Substitutions in a nanobody modelled against a DUF6970 domain

The site posed a mixed chemical problem. Much of it was glycine-rich loop, with exposed backbone and leucines set near charged side chains, while neighbouring strands and a helix added aromatic rings. A binder had to cover the nonpolar surface without stranding the polar groups. The target was a DUF6970 domain-containing protein from Hymenobacteraceae, and the binder was a 119-residue nanobody (VHH).

Target sequence: MKKEILTLLFAISFLTGCEDLDIAPGVPNCLEDKIKTLKKMSPCDTGNSVREFSFQDETVYVLSPGNCLRDGSAEVIDSDCNTLGKLGGLAGNDEINGVVFHTNATFVRTVWED

Starting binder: QVKLQESGGGLVQPGGSLRLSCASSVPISSINRVGWYRQAPGKQRELVAGISPSGSTLYADSVKGRFTISRDDAKNTVFLQMNSLTTEDTAVYYCNAFKWEGEFFVHYWGQGTQVTVSS

Backbone model:
């Protein structure tokens, strides 16, 4: 197989339209699939985000849809991408693990946003 | 930031009705969910009903079919129509705004209005 054929195959692969997400380094590998799901399910073109927090001495991530939907909810996941709970919704939930999230979590960084 | 003012509480006989109002200092279209909570003496505060800007509603099982939450965006006011009241409905009723403030959802509480159901 000659170099020209391999170069063409790489060009075709790049033309298949997989978009790279600009995700901060040092996050769980499973987060990319979570972000793709958030973008697919969110009706908002922009304002979707994933933010990293320290909560109960653990790293957690808050997956927030954009606020173009005012009755949306934000999923909270651990570093293995297991769901710990959801914030928001009609129930007005502000607790994760039985404690109020915003008074018990420390913001670390935004790891992704569109 | 959000200030809430309840009104419409009072004394009512069993089987009677009351209509609570919650006036907001900001457009209620900007609030992710307005809810009514209640707290009886010695009990935990509980969610009674909630309404979103799209008009979606949620009710506690104990009030379904008897209570109706509604909104009037032009008046920046949310209402709780309470019908077929029983003594178990006696509580302080609190309006609550649940709003996204950029990084967190925040609860804003009114001062409460007393509802007393007794013969």
């Amino acid at each position: 197989m000659k170099k020209e054929i391999l170069t063409l195959l790489f060009a075709i692969s790049f033309l298949t339209g997989c978009e790279d997400l600009d995700i901060a380094p040092g996050v769980p590998n499973c987060l990319e699939d979570k972000i793709k799901t958030l973008k697919k399910m969110s009706p908002c073109d922009t304002g979707n985000s994933v933010r990293e927090f320290s909560f109960q001495d653990e790293t957690v991530y808050v997956l927030s849809p954009g606020n173009c939907l005012r009755d949306g909810s934000a999923e909270v996941i651990d570093s293995d991408c297991n769901t710990l709970g959801k914030l928001g919704g009609l129930a007005g939930n502000d607790e994760i693990n039985g404690v109020v999230f915003h008074t018990n979590a420390t913001f670390v960084r935004t790891v992704w946003e569109d | 930031q959000v200030k809430l003012q309840e009104s419409g509480g009072g004394l009512v006989q069993p089987g009677g009705s009351l209509r609570l109002s919650c006036a907001s200092s900001v457009p209620i279209s900007s609030i992710n969910r307005v809810g009514w909570y209640r707290q009886a003496p010695g009990k935990q505060r509980e969610l009674v009903a909630g309404i979103s800007p799209s008009g979606s509603t949620l009710y506690a099982d104990s009030v379904k079919g008897r209570f109706t939450i509604s909104r009037d965006d032009a008046k920046n006011t949310v209402f709780l129509q309470m019908n077929s009241l029983t003594t178990e409905d006696t509580a302080v009723y609190y309006c609550n705004a649940f709003k996204w403030e950029g990084e967190f959802f925040v609860h804003y509480w009114g001062q409460g209005t007393q509802v007393t159901v007794s013969s």

All structures and binding effects were computed, and none was tested experimentally. Residues are numbered sequentially along each chain, not by an antibody scheme. Each candidate was built on, and compared with, the best design so far, called the reference.

1. S30G+S52D was predicted to be detrimental to binding relative to the starting design, and was dropped. In CDR1, S30 had only grazed target R70, whereas S52 in CDR2 had hydrogen-bonded to target D71. The candidate had no reliable modelled pose. A carboxylate facing D71 may have been repelled, but the two substitutions were not separated.

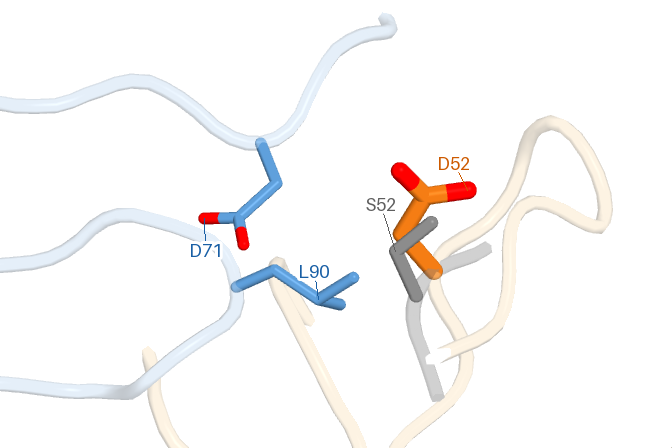
S52D near target D71 and L90, with the old side chain gray, the new one orange and target residues blue. Dashes in these pictures mark polar contacts in a single prediction; the text counts only contacts that most of the models share.

2. The R33E variant was the weaker predicted binder and was discarded. R33 in CDR1 had lain against target L90 and hydrogen-bonded to its backbone. Glutamate is shorter and cannot donate such a bond, a plausible cause, although the variant could not be placed on the target with confidence.

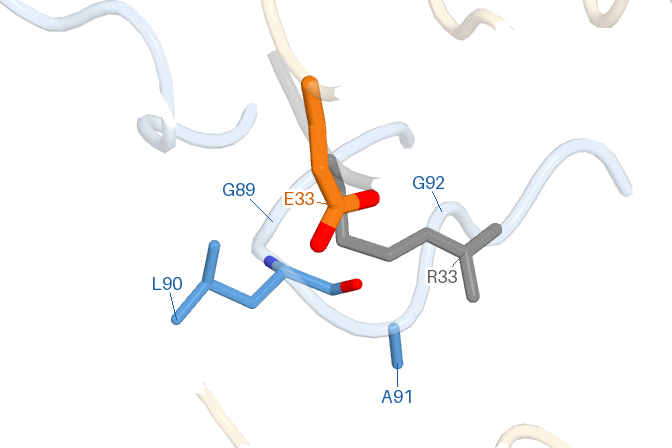
R33E beside target G89, L90, A91 and G92.

3. Once S56T was introduced, the modelled interaction was essentially unaltered, and the reference stood. Serine and threonine at this CDR2 position both rested against target L90, so the extra methyl group apparently added little.

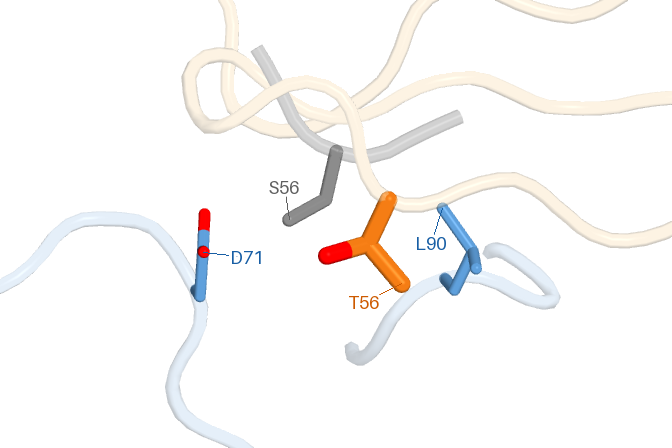
S56T with target D71 and L90.

4. With F105W, binding was expected to increase, and this candidate became the reference. Both rings at this CDR3 position lay against target L87 and G88. Glycine leaves backbone exposed to a flat side chain, and the larger indole may have covered it more fully, though it found no new partner.

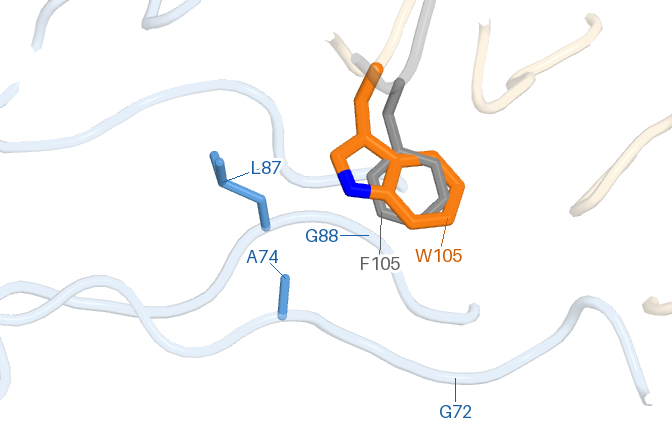
F105W among target G72, A74, L87 and G88.

5. E103Y was predicted to be strongly beneficial and was carried forward. The CDR3 glutamate had only brushed target F53 and F107, whereas tyrosine settled against target R51 and F107. An aromatic ring can lie along both arginine and phenylalanine, which probably suited this patch better than a carboxylate. Binder W100 also gained contact with target S64, and binder V106 with target H102.

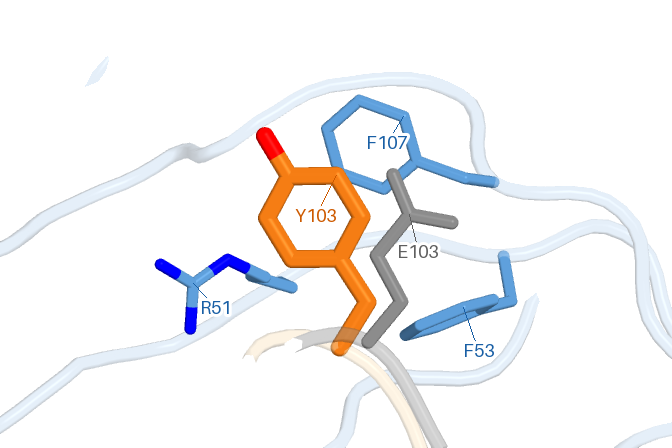
E103Y facing target R51, F53 and F107.

6. The F104L variant was a much weaker binder in the model and was not kept. F104 in CDR3 had nestled among target F53, F101 and H102, and leucine retained only H102, suggesting that it could not span this aromatic cluster. Binder V106 lost target H102, and the backbone of binder G102 lost its hydrogen bond to target R51. New contacts from binder Y103 to target F53 and binder S56 to target L90 did not compensate.

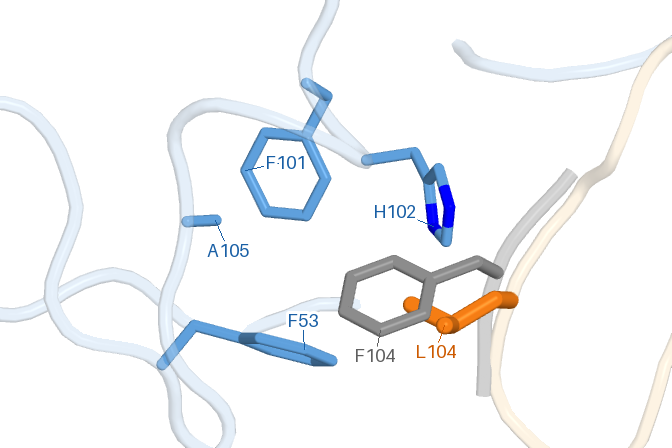
F104L with target F53, F101, H102 and A105.

7. Once S56R+V106I was introduced, the predicted interaction strengthened, and the pair entered the reference. S56 had only skimmed target L90, but arginine lay along it and formed a salt bridge with target D71, to which binder S52 also regained its hydrogen bond. In CDR3, isoleucine met target H102 as valine had. Binder F98 lost target D94, and binder W100 lost target S64 and N67. The charge pairing was an attractive explanation, but it was not isolated.

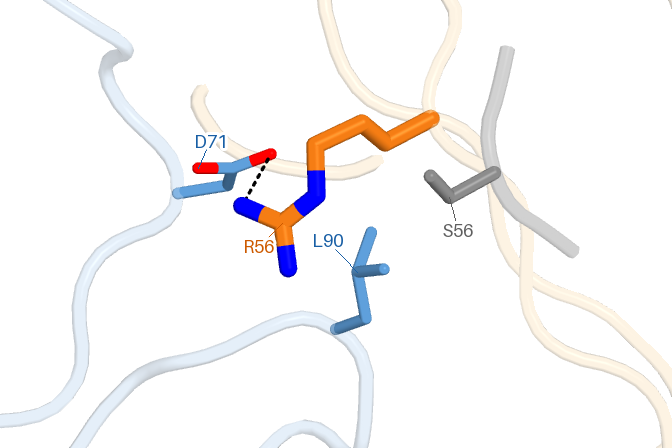
S56R with target D71 and L90.

8. With I51L+F98Y, binding was expected to fall sharply, so the reference was retained. Either residue at CDR2 position 51 made only marginal contact with target L90. F98 in CDR3 had covered target G88, G92 and N93. Tyrosine hydrogen-bonded to the G88 and N93 backbone but no longer lay against N93, and binder R56 fitted less closely against target D71. This pair alone could not show which substitution was responsible.

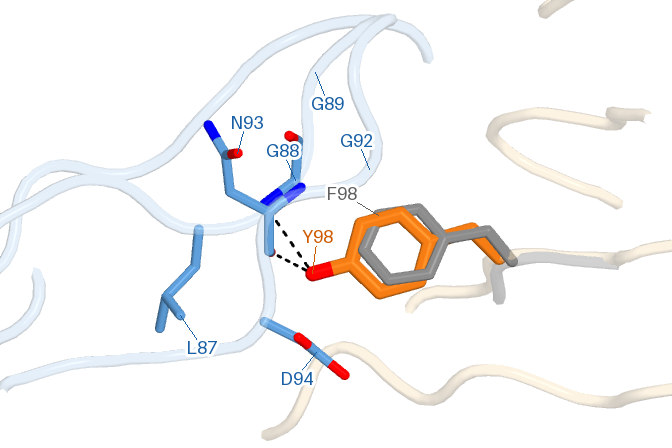
F98Y with target L87, G88, G89, G92, N93 and D94.

9. W105F, a reversion, was likely neutral for predicted binding, and tryptophan stayed. Both rings again contacted target L87 and G88. The advantage seen in candidate 4 may have depended on the surrounding sequence, which had since changed. The contacts did not explain the discrepancy.

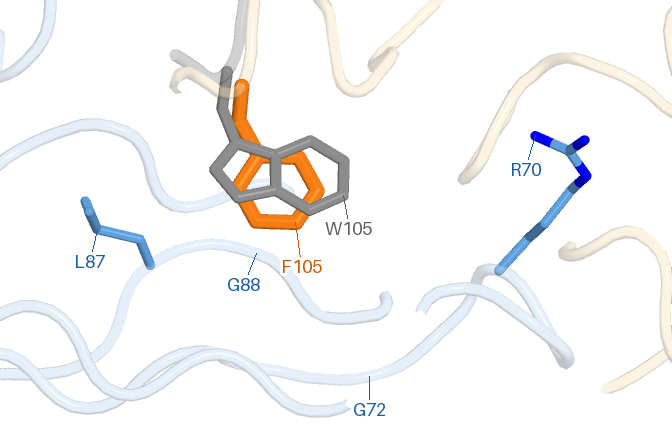
W105F near target R70, G72, L87 and G88.

10. The R56Y+F98M variant was computed to be a far weaker binder and was set aside. Tyrosine gave up the salt bridge and only grazed target D71 and L90, while methionine kept target G88 and G92 but lost N93. Binder S52 also sat less closely against D71. Losing the charge, the flat ring or both could have been responsible.

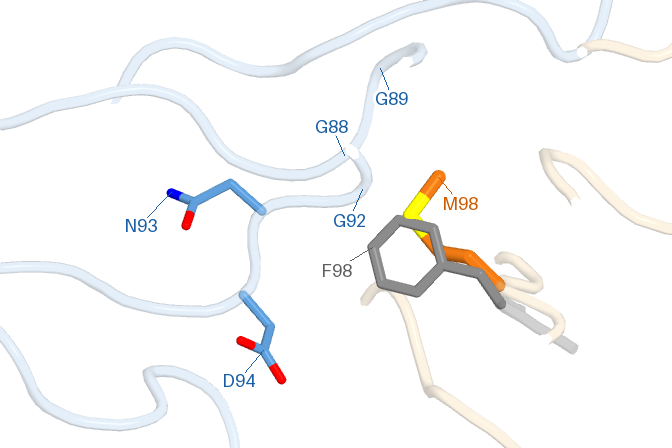
F98M with target G88, G89, G92, N93 and D94.

11. Once R56S+Y103E restored two starting residues, the modelled interaction weakened, and the reference was unchanged. Serine lost the salt bridge to target D71, and binder S52 lost its hold on that residue too. Glutamate kept only F107 of tyrosine's target partners R51, F53 and F107. Binder F98, W100 and G102 recovered earlier contacts, evidently not enough. The result agreed with candidates 5 and 7 without apportioning the loss.

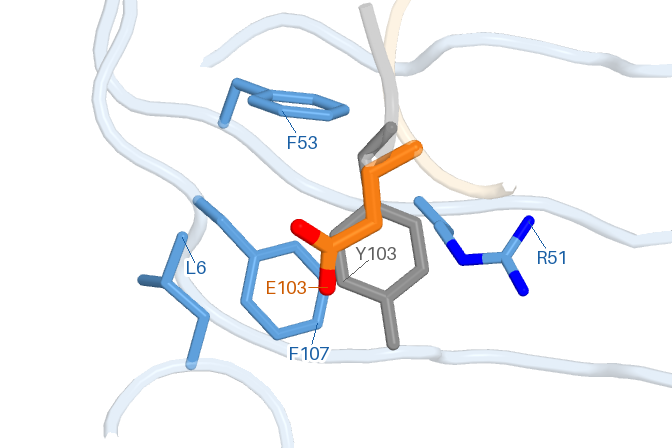
Y103E with target R51, F53 and F107.

12. With S29Y, binding was expected to stay about level, and serine remained. Both residues at this CDR1 position hydrogen-bonded to target R70 through their own backbone, which probably explained why the ring made little difference.

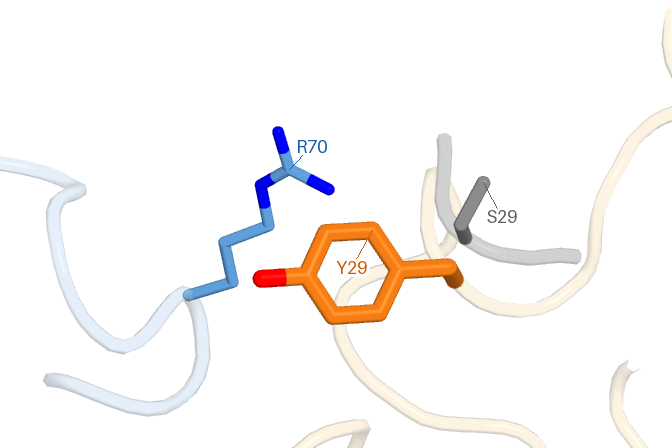
S29Y beside target R70.

13. F104M was predicted to be detrimental and was not adopted. Phenylalanine had contacted target F53, F101, H102 and A105, whereas methionine, like leucine, reached only H102. Binder I106 lost target H102, and binder S52 and R56 loosened against target D71, although binder W100 regained target S64 and N67. Hydrophobicity without a ring seemed insufficient here.

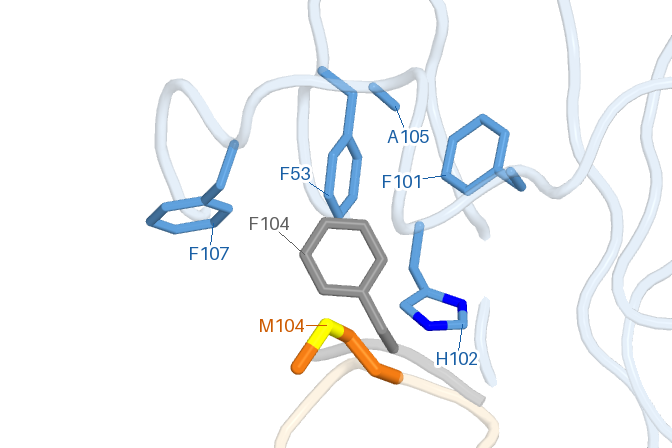
F104M among target F53, F101, H102, A105 and F107.

14. The F98Y variant, now tested alone, was a much weaker predicted binder and was dropped. Tyrosine kept the contacts with target G88, G92 and N93 and added hydrogen bonds to the G88 and N93 backbone, so the contacts did not explain the loss. Burying the hydroxyl may have cost more than those bonds returned. This substitution could by itself account for candidate 8.

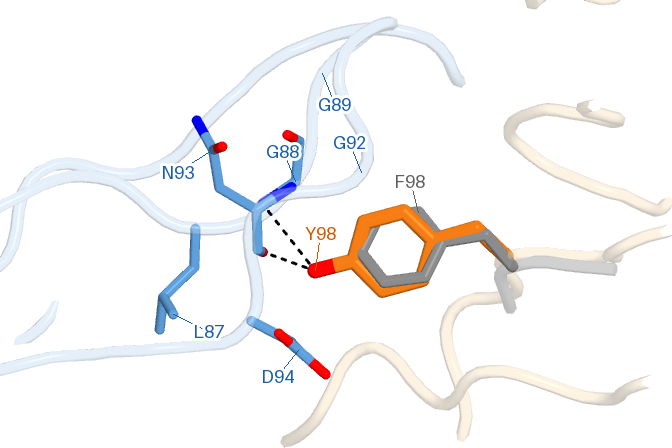
F98Y beside target L87, G88, G89, G92, N93 and D94.

15. Once S29W+F104S was introduced, the computed interaction weakened greatly, and the reference stood. W29 lost the backbone hydrogen bond to target R70 and hardly reached it. S104 kept only target H102 of phenylalanine's partners, and binder S52 and R56 again loosened against target D71. The other variants at 104 made the missing ring a likely contributor, though W29 may have shared the cost.

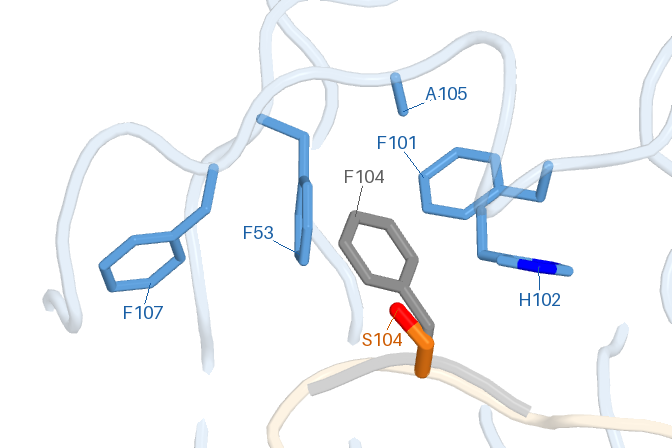
F104S with target F53, F101, H102, A105 and F107.

16. With K99L+W100L, binding was expected to increase, and the pair was kept. In CDR3, K99 had made no persistent target contact and W100 had only brushed target R51. Neither leucine touched the target consistently, but binder R56 gained a hydrogen bond to the backbone of target D71. The benefit was presumably indirect, perhaps through loop shape, and could not be assigned to either substitution.

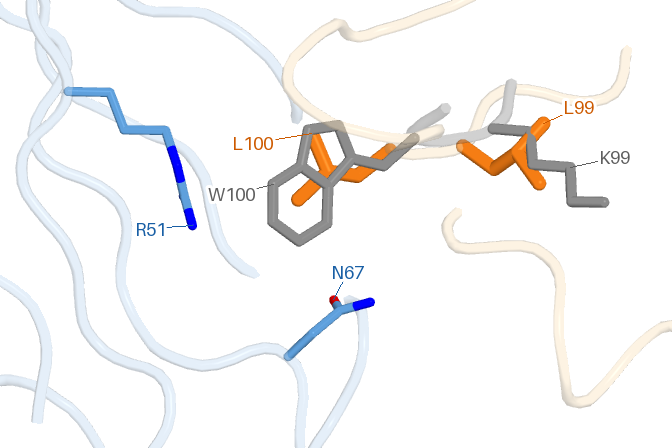
K99L+W100L near target R51 and N67.

Candidate 16 was the best design overall, carrying S56R+K99L+W100L+E103Y+F105W+V106I. It was predicted to bind far better than the starting design, with a confidently modelled interface.

Final binder: QVKLQESGGGLVQPGGSLRLSCASSVPISSINRVGWYRQAPGKQRELVAGISPSGRTLYADSVKGRFTISRDDAKNTVFLQMNSLTTEDTAVYYCNAFLLEGYFWIHYWGQGTQVTVSS

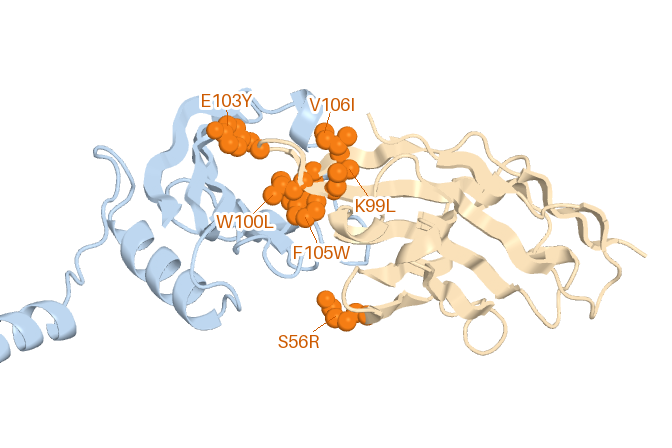
The final complex, with the target pale blue, the binder pale orange and side chains that differ from the start as orange spheres.

The predictions favored a binder with aromatic CDR3 side chains: tyrosine at 103 against target R51, F53 and F107, phenylalanine at 104 among target F53, F101, H102 and A105, and phenylalanine at 98 over target G88, G92 and N93. Position 105, on target L87 and G88, accepted phenylalanine or tryptophan. Around target D71 they favored hydrogen-bond donors and positive charge, supplied by binder S54 and R56, although R56 was never tested alone. Binder R33 held target L90, while N32, L47, L58 and H107 made further contacts that were not probed. Leucines at 99 and 100 were favored as a pair, despite lacking steady target contact.

The predictions argued against non-aromatic residues at binder position 104, tyrosine at 98, and glutamate at 33 or 103. Less certainly, since each came with another substitution, they disfavored aspartate at 52, methionine at 98 and giving up arginine at 56.